# Mutating a nanobody against a fish HECT domain

A phenylalanine sits on a helical stretch of our target, with acidic side chains close by and a tryptophan one turn along. The target is a HECT domain-containing protein from Clupeocephala, a group of bony fishes, and the sequence may cover just one domain. The binder is a 114-residue nanobody. All structures and binding outcomes here come from computer prediction, not measurement.

Target sequence: MLVASRNDIRGLFDVKWSPQGSNKREQEEDTIFLWEWWLMSIENNELDVTFEELLVFVAGADSVPPLGFSHNCEIQFYDQDPGSNRIPYSSTCALILYLPRSITEEAMFKDLMQMAIKGSVGFGKV

Starting nanobody: QVQLVETGGGLVQPGGSLRLSCTASGFSFDKSSWTWYRQAPGKQRELVAVISKSGGNQNYTDSVRGRFTISRDNTKNMVYLQMNSLKPEDTAVYYCNVLAKQSWGQGTQVTVSS

Here is the predicted structure of the unmutated complex.
Amino acid sequence: MLVASRNDIRGLFDVKWSPQGSNKREQEEDTIFLWEWWLMSIENNELDVTFEELLVFVAGADSVPPLGFSHNCEIQFYDQDPGSNRIPYSSTCALILYLPRSITEEAMFKDLMQMAIKGSVGFGKV
Amino acid sequence: QVQLVETGGGLVQPGGSLRLSCTASGFSFDKSSWTWYRQAPGKQRELVAVISKSGGNQNYTDSVRGRFTISRDNTKNMVYLQMNSLKPEDTAVYYCNVLAKQSWGQGTQVTVSS
């Protein structure tokens, strides 16, 4: 079963924001802009990633269960160390997707998400 | 809590144009990215367009690319959706939203019919 739209996916996530007006909050909003752009690109069939693959990455399931997940998935953020390109990761037990602060380029965000999702599919998952 | 007000909807003939407007209160308008969504009868709400904080970057769903333009005026605290070459399939309630999940406003109805 295909996920019908990006709005179905967006509705599954709550963002854990830093306080309004903080530097971290501004960086997080930049990341979420790219997240929305990325979801739109998936729906437009512009990427080699599907919404089902995203759900497997975050939740370990390729569709939303009939009774829903135990709780909404959550987006949390991490800081990159200088000179590091740590890729996004997830905790499927906690239903948390971790995205980097301080990313401003949509092409970089796209590449990092693809590496994270494709690197987790089919084997080596935890 | 953010309060969202969408305006500018109406009845228009195919090929016509409308300009939707959105305002919000309860947060810093000029520091937020904005989106437009729409929901047609019997369908799920779908993302239509997204615009960055500065207004320098925008993206659109394929069905509206080239016909719709999202824009913002931070001096007036307004986000707009210019809709040209309207088609019957654009008929929906249109909602604006600030980045990330939040409560929805009442939206503004757009009806494209001859």
């Amino acid at each position: 079963m295909l996920v019908a739209s990006r709005n179905d996916i967006r509705g599954l996530f709550d963002v854990k924001w830093s306080p309004q007006g903080s530097n971290k909050r501004e960086q997080e909003e930049d990341t979420i802009f790219l997240w929305e752009w990325w979801l739109m690109s998936i729906e437009n069939n512009e990427l080699d990633v599907t919404f089902e693959e995203l759900l497997v990455f975050v939740a370990g399931a390729d569709s939303v269960p009939p009774l829903g997940f135990s709780h909404n998935c959550e987006i949390q953020f991490y800081d990159q160390d200088p000179g590091s390109n740590r890729i996004p990761y997830s905790s499927t037990c906690a239903l948390i997707l971790y995205l980097p602060r301080s990313i401003t380029e949509e092409a970089m965000f796209k590449d990092l998400m693809q590496m994270a999702i494709k690197g987790s599919v089919g084997f080596g998952k935890v | 809590q953010v309060q969202l007000v969408e305006t500018g909807g109406g009845l228009v003939q195919p090929g016509g144009s409308l300009r939707l407007s959105c305002t919000a209160s309860g947060f810093s308008f000029d520091k937020s990215s904005w989106t437009w969504y729409r929901q047609a009868p019997g369908k799920q709400r779908e993302l239509v367009a997204v615009i960055s904080k500065s207004g320098g970057n925008q993206n659109y769903t394929d069905s509206v690319r080239g016909r719709f333009t999202i824009s913002r005026d931070n001096t007036k605290n307004m986000v707009y959706l210019q809709m040209n070459s309207l088609k019957p399939e654009d008929t929906a309630v249109y909602y604006c939203n600030v980045l990330a999940k939040q409560s929805w406003g009442q939206g503004t109805q757009v009806t494209v019919s001859s």

Numbering runs sequentially along each chain, without a special antibody scheme. A script picks the mutations, and each variant is built on the best design so far, the working design. We begin with a nanobody that the model cannot confidently place on the target.

1. K53->D reverses a charge in the binder's CDR2 loop, where the lysine has no assignable contacts yet. Next to the working design, this variant is predicted to bind worse. Its placement stays uncertain. An added acid may be unwelcome near such an acidic surface, but that is only a guess.

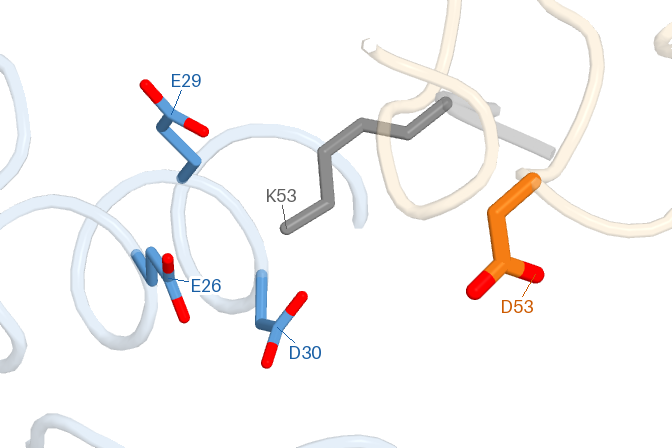
K53->D near target E26, E29 and D30, with the old side chain in gray, the new one in orange and target residues in blue. These views use one predicted model apiece and draw its polar contacts as dashes; the discussion ignores those that don't recur across predictions.

2. S28->Y, S52->F and V98->E change CDR1, CDR2 and CDR3 together, all at positions without known partners. According to the prediction, they make the binder worse at holding the target. Two new aromatic rings and an acid yield no dependable pose, and we cannot divide the blame among them.

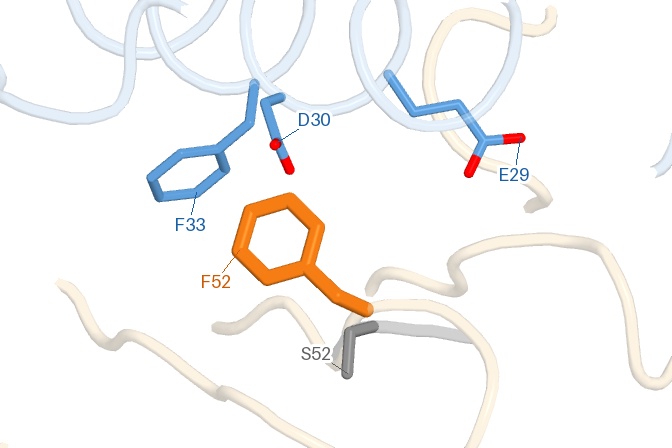
S52->F with target E29, D30 and F33, the old binder overlaid on the new pose.

3. N97->Y and A100->E put a ring and a negative charge into CDR3, replacing residues with no established contacts. When binding is computed, the pair hurts it. The nanobody still has no settled position, so there are no contacts to explain why.

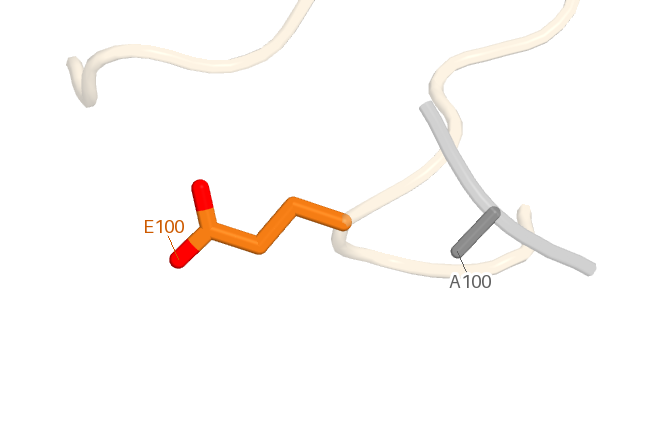
A100->E, with the old binder overlaid on the new pose and no target residue near enough to draw.

4. F29->I in CDR1 and Q58->T in CDR2 accompany A100->E in CDR3, again with no known partners for the old residues. The predicted effect on binding is unfavorable, and the pose remains unresolved. Both variants carrying A100->E fall behind, but neither tests it alone.

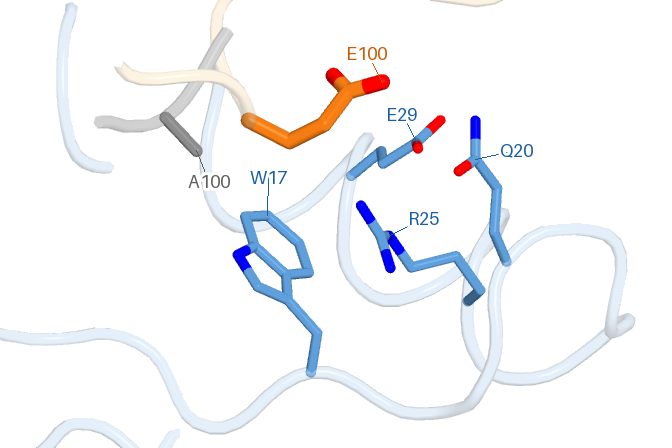
A100->E with target W17, Q20, R25 and E29, the old binder overlaid on the new pose.

5. K101->L swaps a CDR3 lysine, with no identified contact, for a hydrophobic side chain. The variant is expected to bind worse than the working design. No reliable pose emerges to offer a reason, and the starting sequence stays in place.

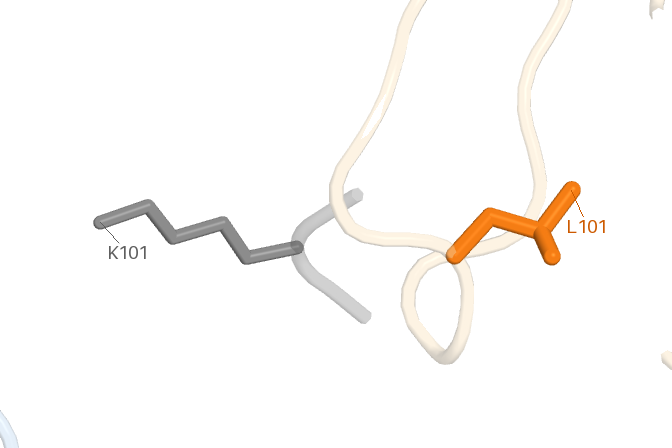
K101->L, with the old binder overlaid on the new pose and no target residue within drawing range.

6. S52->N replaces a CDR2 serine, so far without a known partner, with a slightly longer amide. The prediction makes this binder far better at holding the target. A confident pose appears, with binder N52 resting against target F33. Asparagine may reach the ring where serine falls short, while its polar end could steady the loop. This becomes the working design.

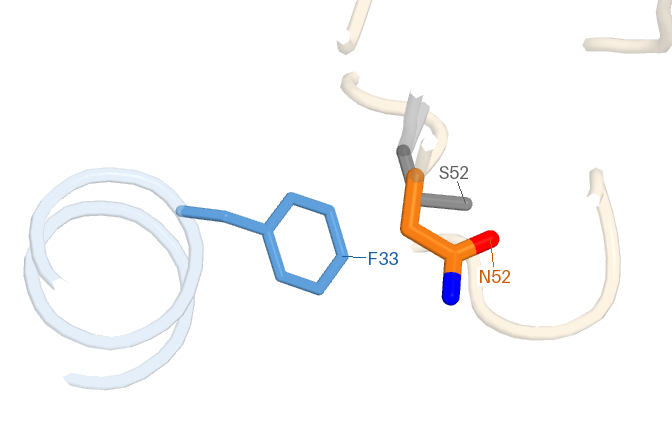
S52->N beside target F33.

7. S33->D in CDR1 joins N57->Q and N59->S in CDR2. Binder S33 grazes target F33, N57 lies against target F33 and W37, and N59 contacts target W37 and M40 while hydrogen bonding to the W37 backbone. In the model, the combination hurts binding. Q57 keeps both aromatic neighbors, but S59 loses the hydrogen bond and M40. Binder D33 meets target F33 yet sits close to target D30. Charge repulsion and the shorter reach at 59 are both plausible costs.

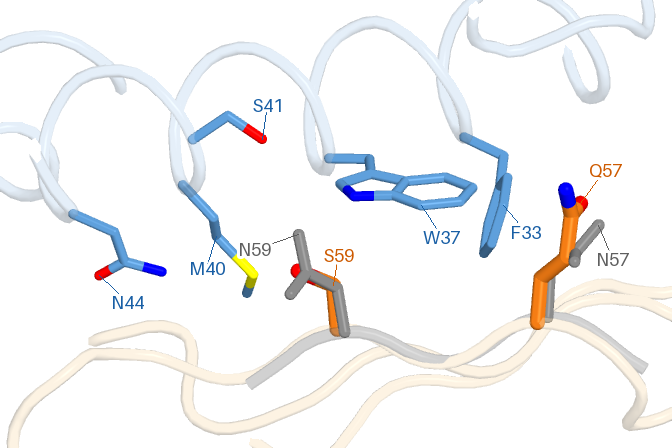
N59->S and N57->Q with target F33, W37, M40, S41 and N44.

8. S32->T and S33->T each add a methyl group in CDR1, where the serines only brush target E29 and F33, respectively. The computed effect is strongly unfavorable, and the pose is no longer trustworthy. Threonine branches close to the backbone and may crowd the loop, though either mutation could be responsible.

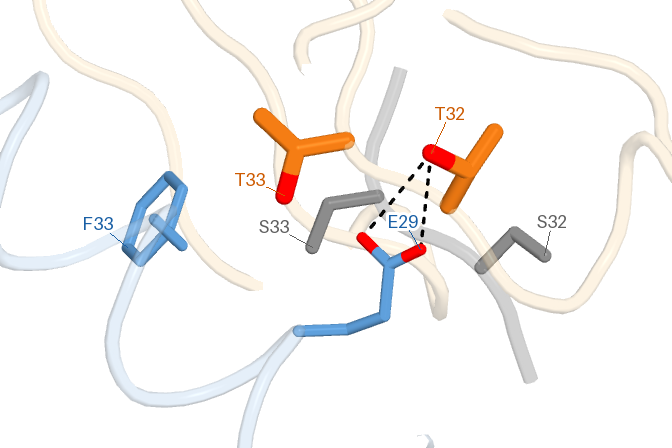
S33->T and S32->T near target E29 and F33.

9. I51->N makes a hydrophobic CDR2 residue polar. The isoleucine has only glancing contact with target F33. Compared with the working design, the variant is predicted to bind worse. N51 keeps that faint touch, but binder N57 loses contact with target W37. Position 51 usually faces the nanobody's core, so a polar group there may unsettle the loop.

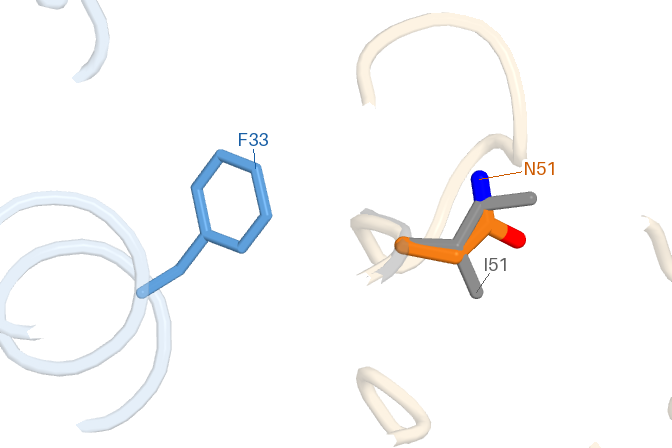
I51->N near target F33.

10. N52->D and N59->D turn two CDR2 amides into acids of similar shape. Binder N52 leans on target F33, while N59 contacts target W37 and M40 and bonds to the W37 backbone. By the prediction, the binder holds the target about as well as before. D52 keeps F33, and D59 keeps W37 and M40, hydrogen bonding to W37 but approaching the like-charged target E46. Binder V50 gains target W37 as N57 loses target F33. Preserving shape seems to be enough to break even, and the working design is unchanged.

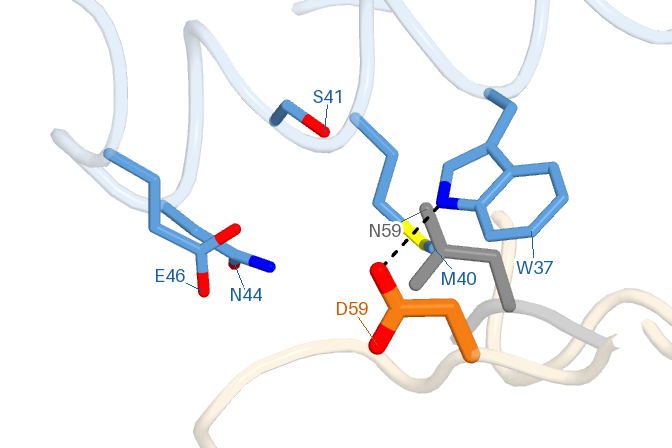
N59->D with target W37, M40, S41, N44 and E46.

11. N52->L removes the CDR2 amide beside target F33, and L99->F enlarges a CDR3 leucine nestled against target I32, F33 and E36. Modelled binding suffers badly, and the nanobody loses its defined placement. Leucine lacks asparagine's polar end, and phenylalanine may be too bulky at 99, but this pair cannot separate those explanations.

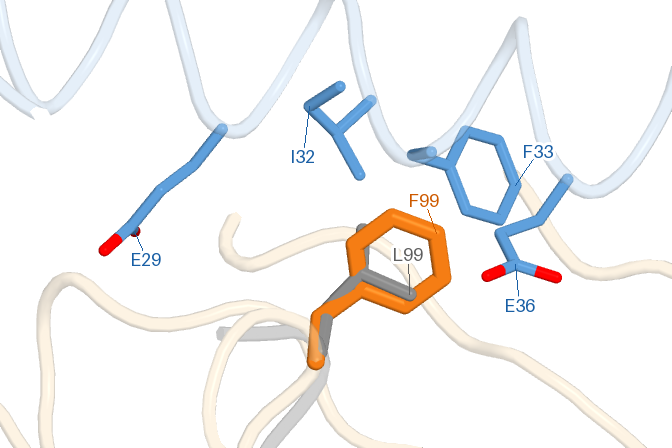
L99->F with target E29, I32, F33 and E36.

12. N52->V changes only that CDR2 asparagine lying against target F33. Its predicted effect is sharply unfavorable, with no credible pose left. A hydrophobic side chain is evidently not enough, even beside an aromatic ring. Since the variant with aspartate holds up, the position probably wants the shape and polarity that asparagine and aspartate share.

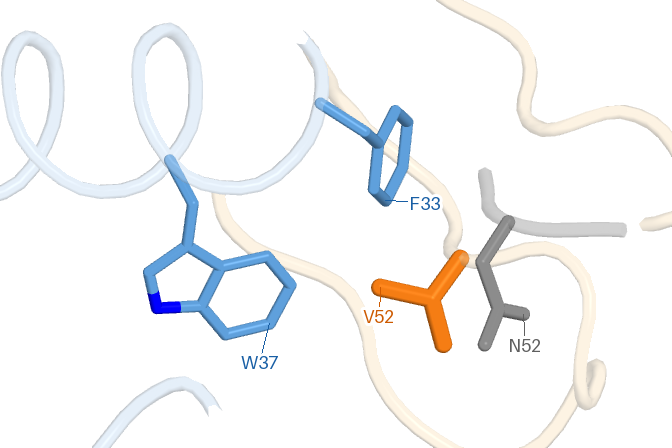
N52->V with target F33 and W37.

13. F27->S and S32->D alter CDR1 residues that lightly touch target Q20 and E29, respectively. Against the working design, this variant is computed to bind far worse, and its placement becomes uncertain. Such slight contacts hardly explain the drop. Binder F27 may support the loop from within, or D32 may repel target E29.

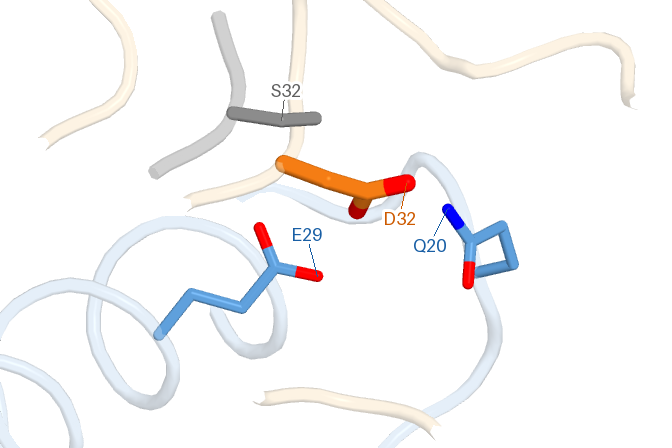
S32->D near target Q20 and E29.

14. I51->V trims the CDR2 residue that skims target F33, and K101->D reverses a CDR3 charge with no lasting target contact. The prediction has this binder holding the target better. V51 still skims F33, and D101 finds no steady partner. Elsewhere, binder N57 and N59 gain hydrogen bonds to target E106 and S41, respectively, and A100 meets target E29. Binder L47 leaves target R10, and N57 leaves target W37. The gain looks indirect, perhaps a small shift in seating, and neither mutation can claim it alone. Both enter the working design.

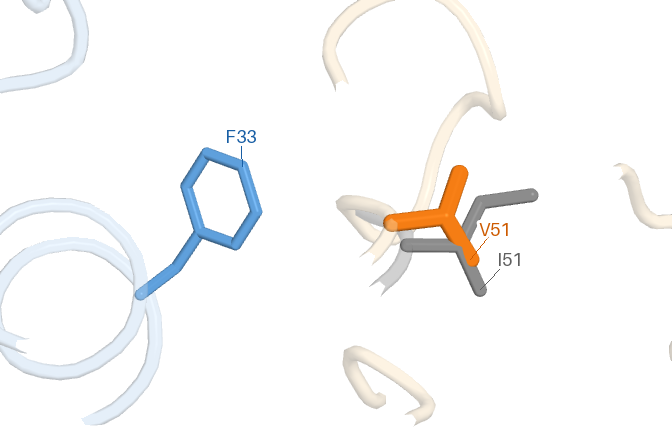
I51->V near target F33.

15. S33->H in CDR1 comes with V51->I, a reversion, and N57->S in CDR2. Binder S33 now rests on target F33, V51 grazes it, and N57 contacts it while hydrogen bonding to target E106. Evaluated in the model, the trio helps binding. H33 spreads across target E29, D30 and F33 and hydrogen bonds to D30. I51 and S57 keep their predecessors' contacts, while binder L47 and A100 lose target E36 and E29. Histidine suits this spot chemically, offering a ring to the phenylalanine and a donor to the acid, though it is not tested alone. All three mutations carry forward.

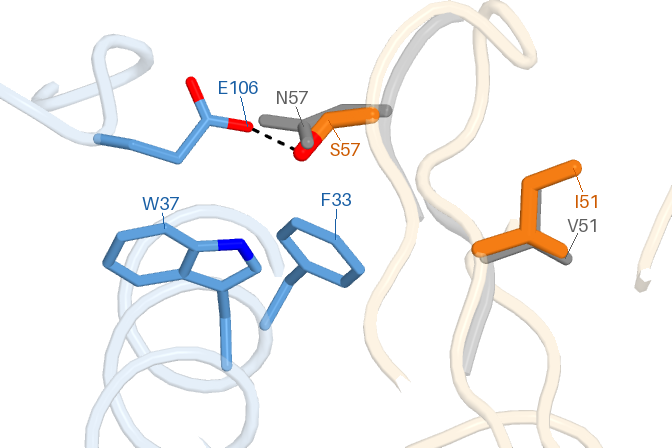
N57->S and V51->I with target F33, W37 and E106.

16. I51->M and N52->Y change neighboring CDR2 residues, the first just touching target F33 and the second pressed against it. The expected effect on binding is heavily unfavorable. Both keep their contact with F33, but binder S57 shifts from target F33 to W37 and loses its hydrogen bond to target E106. Binder N59 loses its bond to target S41. The larger side chains probably displace the loop, consistent with position 52 preferring something compact.

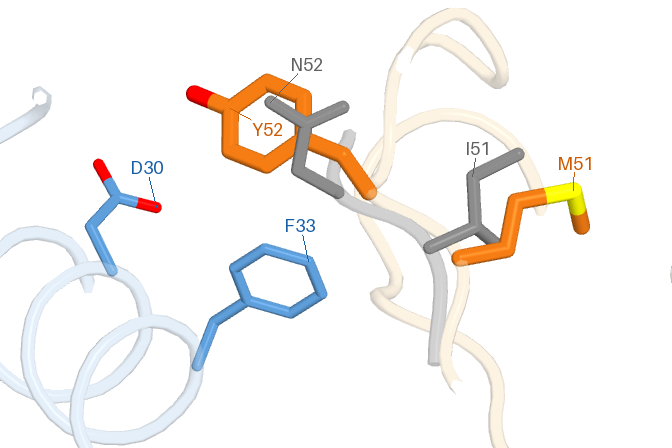
N52->Y and I51->M with target D30 and F33.

17. S32->Y puts a large ring on a CDR1 position that currently has no persistent target contact. The variant is predicted to bind about as well as the working design. Y32 only brushes target E29. In the framework, binder L47 gains target E36, T61 hydrogen bonds to target E43, and R65 replaces D62 against target N44. Position 32 appears to have room for bulk but little use for it, so the serine stays.

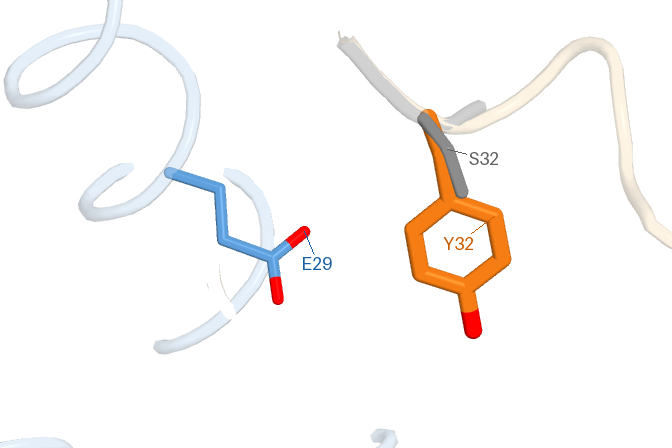
S32->Y near target E29.

18. S57->R and L99->E introduce charges in CDR2 and CDR3. Binder S57 contacts target F33 and hydrogen bonds to target E106, while L99 sits against target I32, F33 and E36. According to the prediction, the binder becomes worse at holding the target. R57 forms salt bridges with target E105 and E106 and bonds to the backbone of target T104. E99 moves to target W17 and E29, pairing with target R25 but facing E29's like charge. Binder H33 trades target D30 for I32 and E36, binder Y37 also bonds to E36, and K53 loses its salt bridge to target E26. The new charge pairs apparently cannot repay these losses, with both mutated positions leaving F33.

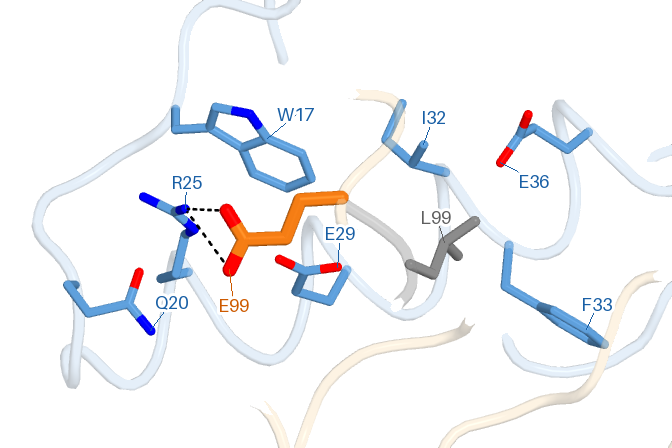
L99->E with target W17, Q20, R25, E29, I32, F33 and E36.

The best design overall is variant 15, which differs from the start by S33->H, S52->N, N57->S and K101->D. It has a confidently modelled interface and is predicted to bind far better than the starting nanobody.

Final nanobody: QVQLVETGGGLVQPGGSLRLSCTASGFSFDKSHWTWYRQAPGKQRELVAVINKSGGSQNYTDSVRGRFTISRDNTKNMVYLQMNSLKPEDTAVYYCNVLADQSWGQGTQVTVSS

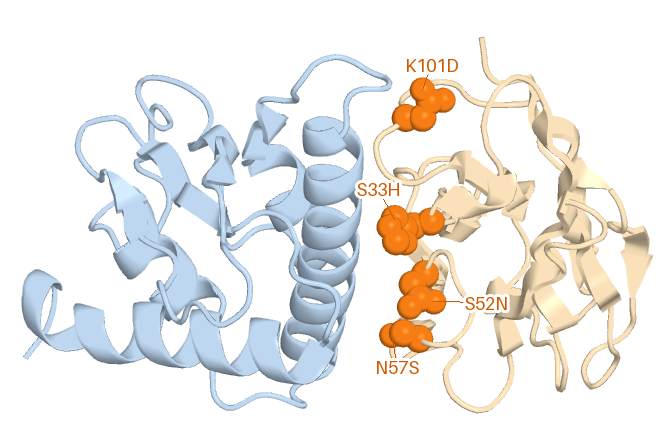
The whole final complex, target in pale blue and binder in pale orange, with side chains that differ from the start as orange spheres.

So what does this target want? The predictions favor surrounding target F33 with binder H33, V50, N52, S57 and L99. Position 52 gives the clearest lesson: use a short polar side chain, asparagine or possibly aspartate. At 33, the favored design has a ring that can also hydrogen bond to target D30. At 99 it keeps a leucine against target I32, F33 and E36, with neighboring A100 on target W17.

Around that center, the predictions favor a small polar residue at 57 to bond with target E106, and an asparagine-sized one at 59 to reach target W37, M40 and S41. Binder K53 complements target E26 and D30. The framework contributes too: L47 joins V50 on target M40, the backbones of Y60 and D62 bond to target N44, and R65 pairs with target E46. Position 51 does best with isoleucine or valine.

The predictions argue against hydrophobic or bulky residues at 52 and asparagine at 51. More tentatively, they discourage acids facing the patch around target E29 and D30, paired threonines at 32 and 33, and new salt bridges that come at the cost of contact with target F33.